The target is an (S)-ureidoglycine aminohydrolase cupin domain-containing protein from Nocardioides, or possibly one domain of it.

Target sequence: MARQPTILEPVCTRGTPETQGDTPVNTAHFDDVAWPEAEPIADERVVSGSPQANTVVLYKDEHSELGLWQISPGEFTTVHQGYVESVTIASGRGRLVHDDGTVIELGPGSVAVLEEGWAGRWVVEETIVKSYAVITVGA

Starting minibinder: SRKFIISVFLDRSLFRALLRRLEKAGISDSDVRVRIENGRYIFSFDDSSDFFEVRRVIFELLR

A model of the two together, with the target as the first chain:
């Protein structure tokens, strides 16, 4: 009898989620994320509203962090220091506004790469869920 | 022996916010080695656990 889709949850500890390198990482579906308790965006960064963020980290090492992020409506500043970030929007609506005035409209399916030094603000109109990859640069 | 480094530019207001968030997370001033070079705050760690914890706080502060 083939055991394909069946998972024996307590059986093996060989490939723990913390193992580095070629070991598979956690998976998720945007509709099923078990979000932790939301945290408010730091007051110093808030331009308007009361934006709250939830983060689920799927993988991390010394050079990277990969995960899921949810942000409720509001406007707040952001700065990308020492890393590049790839952003894929699963749901929600809003935009990223660079300090130079450039605007990236965001909606489901949007992909953006925010290079090191990118500074601006999020404008969240409908709660955004994103998949992200942060890769540290320089050292 | 491995070293972990975080280098970030922070103005005074954000640095104070960082210190408050570190303290809330249970990380006191004496647990963090930091110096300033040319306006950048350079944190160093011997332990990857401390490095990941502080990096998470910095990400939440700035991301």
């Amino acid at each position: 009898m083939a055991r394909q889709p069946t998972i024996l949850e307590p059986v093996c500890t060989r490939g723990t989620p913390e193992t580095q390198g070629d070991t598979p990482v956690n998976t998720a579906h945007f509709d099923d994320v078990a979000w932790p308790e939301a945290e408010p965006i730091a007051d110093e960064r808030v331009v308007s509203g009361s934006p709250q963020a939830n983060t689920v980290v799927l993988y991390k090492d010394e050079h990277s962090e990969l995960g899921l992020w949810q942000i409720s409506p509001g406007e707040f500043t952001t700065v990308h220091q020492g890393y590049v970030e790839s952003v894929t929007i699963a749901s929600g609506r809003g935009r990223l506004v660079h300090d130079d005035g450039t605007v990236i409209e965001l909606g489901p399916g949007s992909v953006a790469v925010l290079e090191e030094g990118w500074a601006g603000r999020w404008v969240v109109e409908e709660t955004i869920v994103k998949s992200y990859a942060v890769i540290t640069v320089g050292a | 022996s491995r070293k972990f480094i975080i280098s970030v530019f922070l103005d005074r207001s954000l640095f104070r916010a960082l210190l408050r968030r570190l303290e809330k997370a249970g990380i006191s001033d004496s647990d963090v080695r930091v110096r300033i070079e040319n306006g950048r705050y350079i944190f160093s760690f011997d332990d990857s656990s401390d490095f990941f914890e502080v990096r998470r706080v910095i990400f939440e502060l700035l991301r």

Every structure and binding outcome here comes from prediction, and none has been measured.

What does R56H, in the binder's second helix, do to the starting design?

Result: R56H is predicted to improve binding, and this candidate becomes the reference, the design on which further swaps are made. The arginine forms a salt bridge with target E65, whereas the histidine hydrogen-bonds to E65 and rests against target T55. The binder shifts: its E60 trades target R45 for T55, and its R63 meets target W69 and moves its salt bridge from E65 to E85. The compact ring may let the helix settle better.

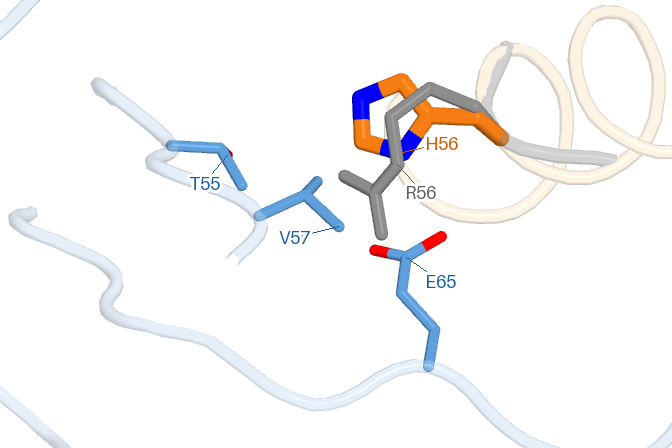
R56H with target T55, V57 and E65, the old binder overlaid on the new pose; the old side chain is gray, the new one orange and target residues blue. These views use one predicted model apiece and draw its polar contacts as dashes; a bond that most other predictions lack is treated as absent in the text.

What happens when R63A trims the binder's last residue?

Result: R63A comes out behind in the prediction. In a shifted pose, alanine keeps the backbone hydrogen bonds to target R45 and T78, adds one to W122 and still touches W69. It loses the salt bridge with target E85 and the contact with Y132, which suggests that the side chain matters here as well as the backbone.

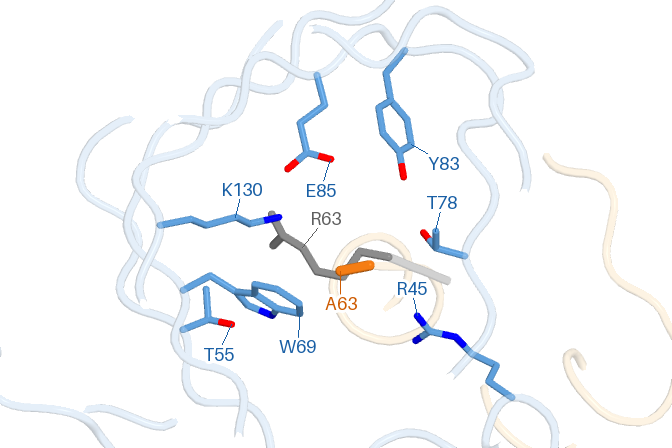
R63A among target R45, W69, T78, E85 and K130.

How does the second helix respond to F59S?

Result: The F59S candidate is expected to be a far weaker binder. The phenylalanine lies against target E65, Y83 and V134, and with serine the binder can no longer be placed reliably. A small polar side chain probably cannot replace the ring on this largely hydrophobic patch.

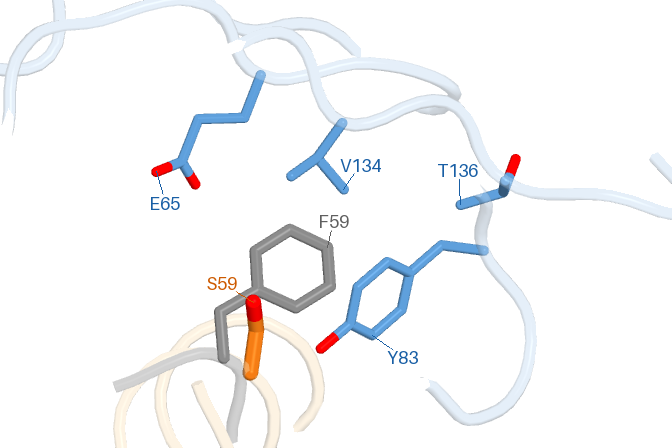
F59S with target E65, Y83, V134 and T136.

And what of F51S, earlier in the same helix?

Result: With F51S, the modelled interaction gets weaker. The ring leans on target E62, while serine finds no lasting partner. As the pose moves, binder F4 also leaves E62, and binder R21 and R55 lose hydrogen bonds to the target backbone at P40 and D61, respectively. New contacts with target K60 and E65 apparently fail to compensate, so the ring may help hold the helix in position.

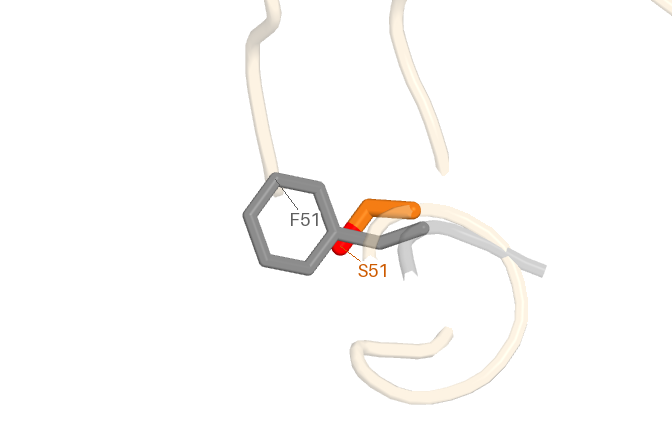
F51S, with the old binder overlaid on the new pose and no target residue near enough to draw.

Does adding a positive charge with S48K make a difference?

Result: S48K comes out ahead in the prediction and joins R56H in the reference. The serine only grazes target E18, but the lysine lies against target E62 and forms a salt bridge with it. Its length and charge likely suit this acidic loop.

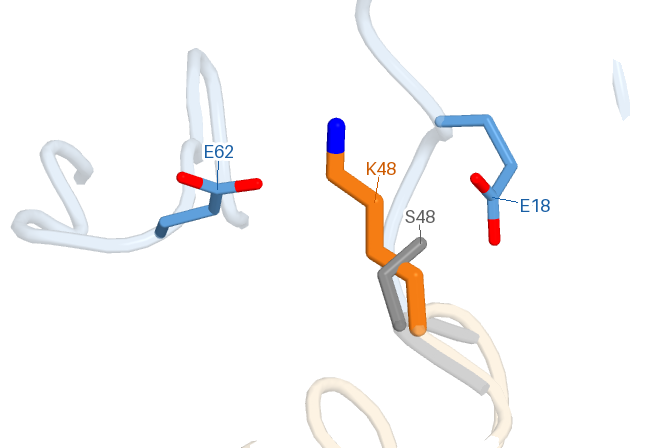
S48K with target E18 and E62.

What follows when E60T shortens a side chain late in the second helix?

Result: E60T is predicted to impair binding. The glutamate hydrogen-bonds to target T55, while threonine merely brushes T55 and R45, probably for lack of reach. Elsewhere, binder R21 replaces binder K24 in the salt bridge with target E39.

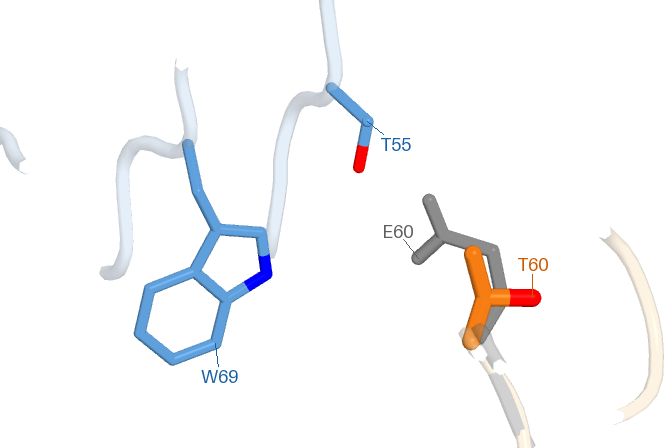
E60T with target T55 and W69.

Does the hydroxyl added by F52Y matter?

Result: F52Y leaves predicted binding about the same, so the reference keeps phenylalanine. Both rings rest on target K60 and D61. Tyrosine exchanges packing against target E62 for a hydrogen bond to its backbone, seemingly an even trade.

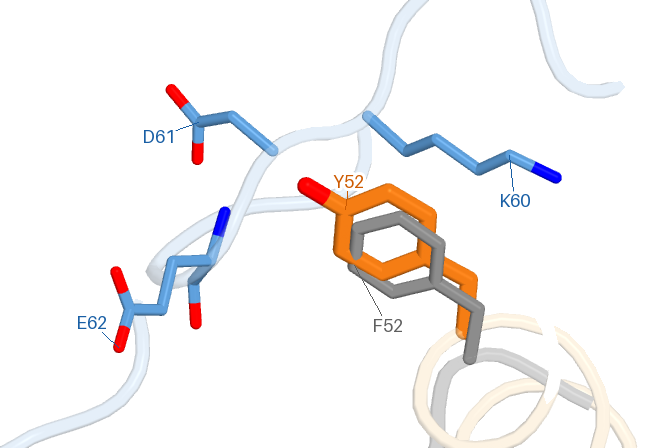
F52Y beside target K60, D61 and E62.

How do the swaps R12K/A17R/D47K fare together?

Result: R12K/A17R/D47K comes out roughly level in the prediction and is not carried forward. Binder positions 12 and 47 have no stable target contact before or after. At 17, an alanine that skims target E44 becomes an arginine that forms a salt bridge with it and touches A42. Binder L62 also gains target V79, but binder L14, R21 and K24 lose their contacts with target R45, P40 and E39, respectively. Gains and losses may cancel.

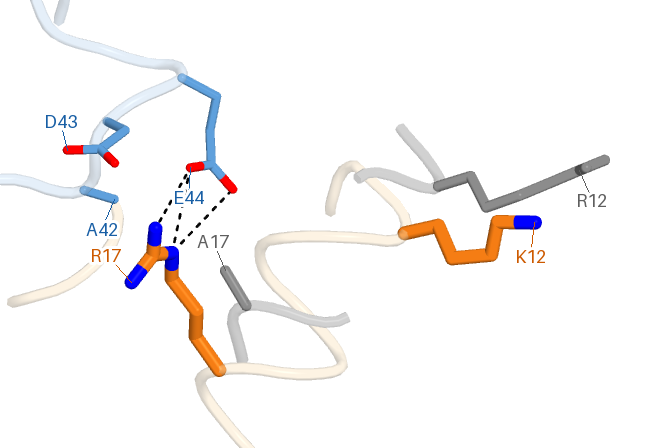
A17R and R12K, with target A42, D43 and E44.

What if R55Y puts an aromatic ring in the middle of the second helix?

Result: The modelled interaction gets much weaker with R55Y. The arginine hydrogen-bonds to the target backbone at D61, E62 and S64, whereas tyrosine makes only glancing contact with target Q81, G82, Y83 and T136. The binder shifts, and its F4, F9 and R21 lose contacts too. A flexible, positively charged donor probably suits the backbone carbonyls of this turn in a way that a rigid phenol does not.

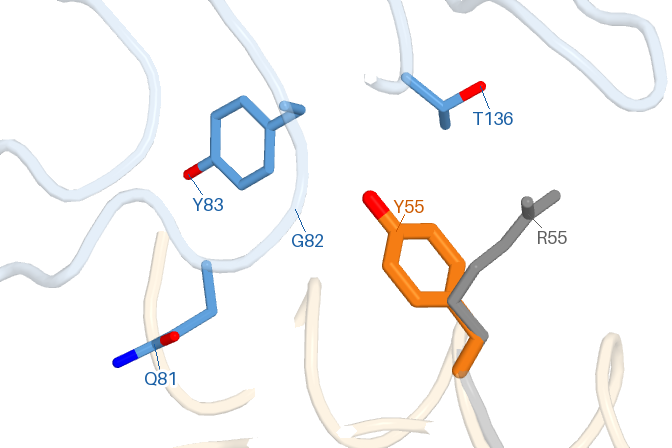
R55Y with target Q81, G82, Y83 and T136, the old binder overlaid on the new pose.

What comes of rearranging charges with R21D/E60R/R63Q?

Result: The R21D/E60R/R63Q candidate is expected to be a weaker binder. Binder D21 loses the arginine's hydrogen bond to the backbone of target P40, and binder R60 gives up target T55 for a salt bridge with E65. Binder Q63 retains target R45, T78 and W69 but lets go of T55 and Y132. The pose also shifts, and the decline cannot be assigned to any one swap.

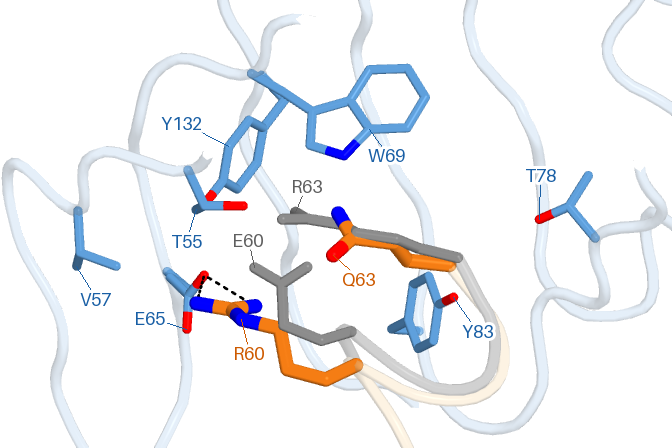
R63Q and E60R among target T55, E65, W69, T78 and Y132.

How does the combination R2W/F52I/R63Q compare with the reference?

Result: R2W/F52I/R63Q is predicted to improve binding, and all three swaps enter the reference. Binder W2 loses the arginine's salt bridge with target E62 and finds no steady replacement, while binder I52 covers target K60, D61 and E62 as phenylalanine does. Binder Q63 drops target T55, T78 and Y132, but hydrogen-bonds to target K130, where arginine brings like charges together.

In the shifted pose, binder E53 pairs with target K60, and binder F59 reaches target Y132. Relief of repulsion may contribute, but R63Q also appears in the preceding candidate, which falls behind, so no swap earns the credit alone.

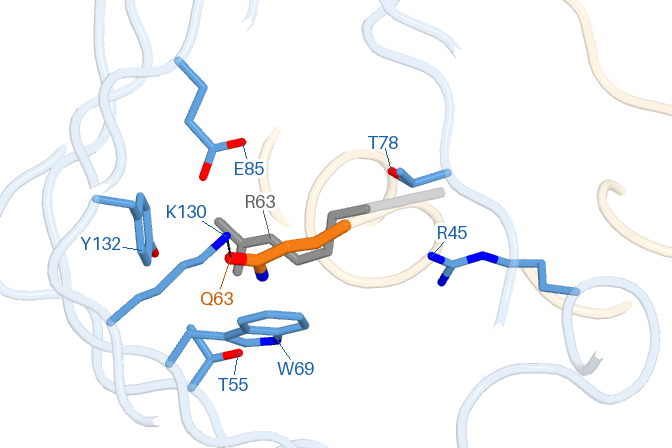
R63Q with target R45, W69, E85, K130 and Y132.

What does S13N change in the binder's first helix?

Result: With S13N, the modelled interaction is essentially unchanged, and serine stays. Either small polar side chain sits against target E44, so the amide seems to add nothing.

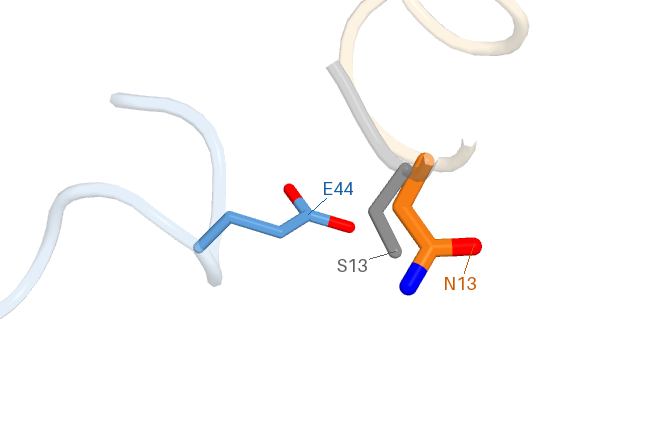
S13N next to target E44.

What is the effect of D11V in a binder loop?

Result: D11V comes out behind in the prediction. Neither residue is in steady touch with the target, so direct contacts do not explain this. The pose moves: binder V8 and F9 leave target Q81, and binder S13 leaves target E44, while binder W2, S7 and L10 gain contacts. The aspartate may help shape the loop that positions its neighbours.

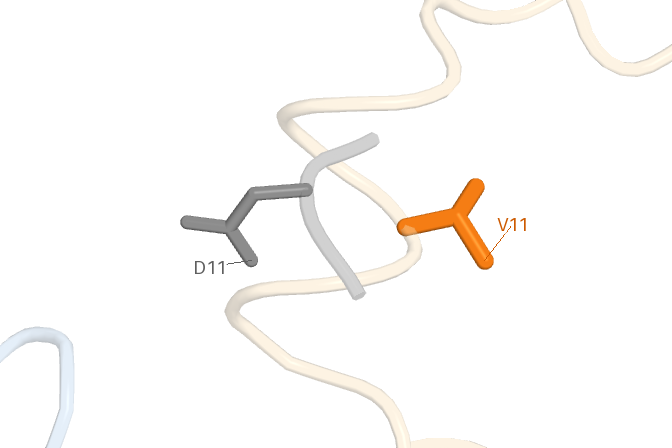
D11V, with the old binder overlaid on the new pose and no target residue close enough to show.

Does D50H, in the second helix, alter the picture?

Result: The D50H candidate is expected to bind about as well as the reference and is not kept. Neither side chain engages the target consistently, and the small rearrangements around target E44 and E62 appear to matter little.

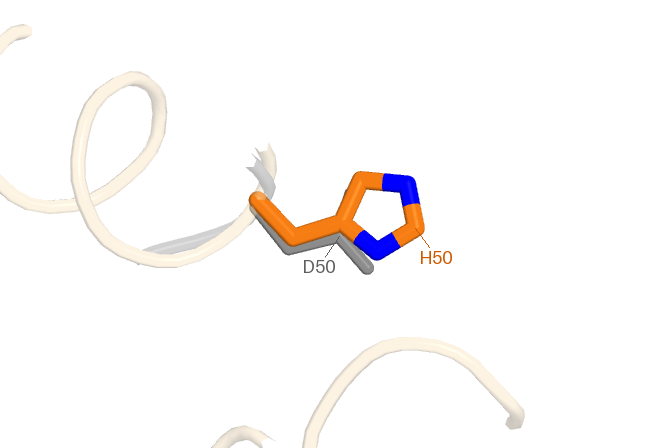
D50H, with no target residue within drawing range.

What happens when R55K exchanges one basic residue for another?

Result: R55K makes no clear difference to predicted binding, so arginine remains. Lysine keeps the hydrogen bond to the backbone of target D61 and lies against E62, though it loses the bonds to E62 and S64 and the contact with T136. Set beside R55Y, this suggests that a flexible, positive donor matters more than arginine's full set of bonds.

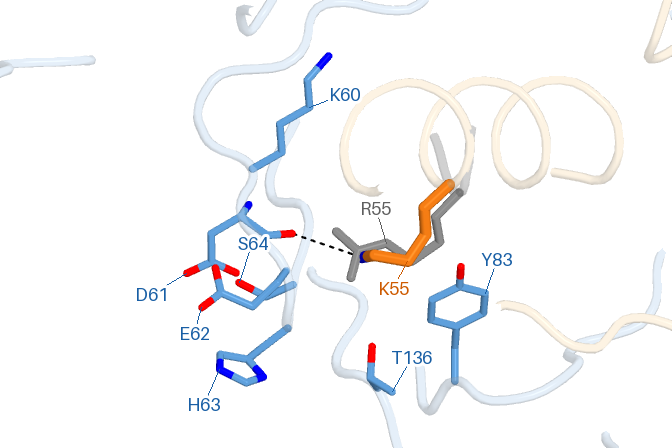
R55K with target D61, E62, S64 and T136.

How does L62F fare at the end of the second helix?

Result: L62F ties with the reference in the prediction, and leucine is retained. The ring adds a contact with target V79 as the pose shifts, while the backbone hydrogen bonds to target R45 and T78 persist. This position may work mainly through its backbone.

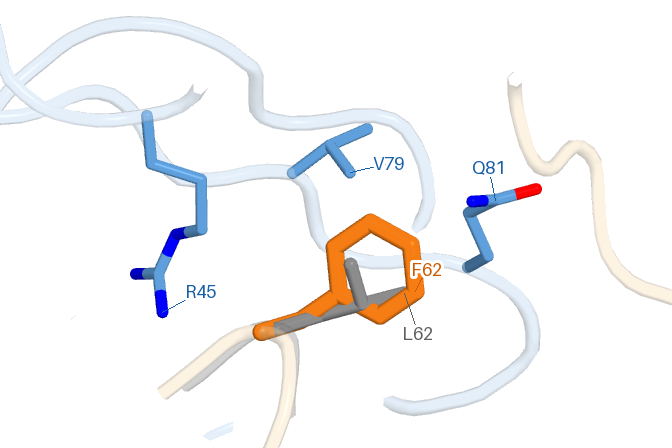
L62F with target R45, V79 and Q81.

What does a negative charge in the first helix, from L14D, do?

Result: L14D is predicted to impair binding severely. Leucine nestles against target E44 and R45, whereas aspartate hardly reaches A42 and R45. The binder shifts, and its K24 loses the salt bridge with target E39. Leucine probably covers the nonpolar stems of its charged partners, which a short carboxylate cannot do, and target E44 may also repel it.

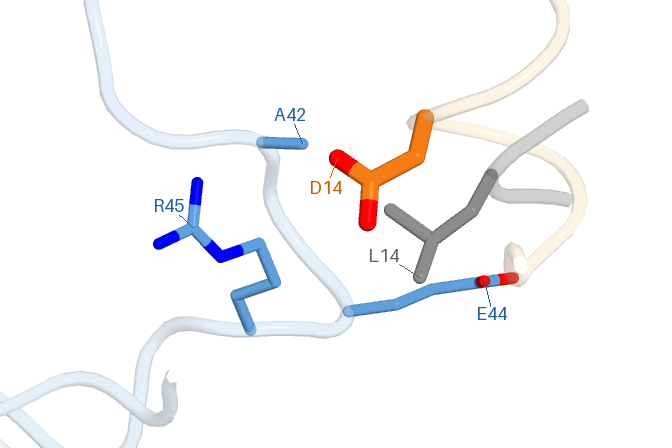
L14D with target A42, E44 and R45.

The best design overall carries R2W/S48K/F52I/R56H/R63Q. It is expected to be a far stronger binder than the starting design, and its interface is predicted with confidence.

Final sequence: SWKFIISVFLDRSLFRALLRRLEKAGISDSDVRVRIENGRYIFSFDDKSDFIEVRHVIFELLQ

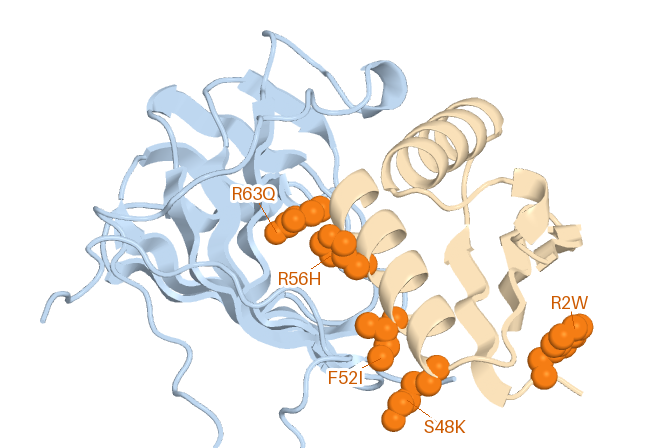
The whole final complex, with the target pale blue, the binder pale orange and the side chains that differ from the start as orange spheres.

The predictions favor a binder whose second helix carries most of the interface. They favor a large hydrophobic side chain, here phenylalanine, at binder 59 against target Y83, Y132 and V134, and arginine or lysine at binder 55 facing the target backbone around D61. Along target K60 to E62, the preferred binder residues are lysine at 48, phenylalanine at 51 and a bulky side chain at 52, where either tested ring serves and isoleucine is part of the best combination. Histidine at binder 56 and glutamate at binder 60 supply hydrogen bonds to target E65 and T55, respectively.

At the binder's end, residues 61 to 63 hold target R45 through their backbone, with 62 also reaching T78 and accepting leucine or phenylalanine. A long polar side chain seems preferred at binder 63, although glutamine there, like tryptophan at 2, is supported only in combination. On the first helix, the predictions favor a nonpolar leucine at binder 14 against target E44 and R45.

They argue against serine at binder 59, tyrosine at 55 and aspartate at 14 above all, and also against serine at 51, threonine at 60, alanine at 63 and valine at 11, even though that loop residue has no steady target contact. An added contact alone does not ensure stronger predicted binding, especially when existing contacts are lost along the way.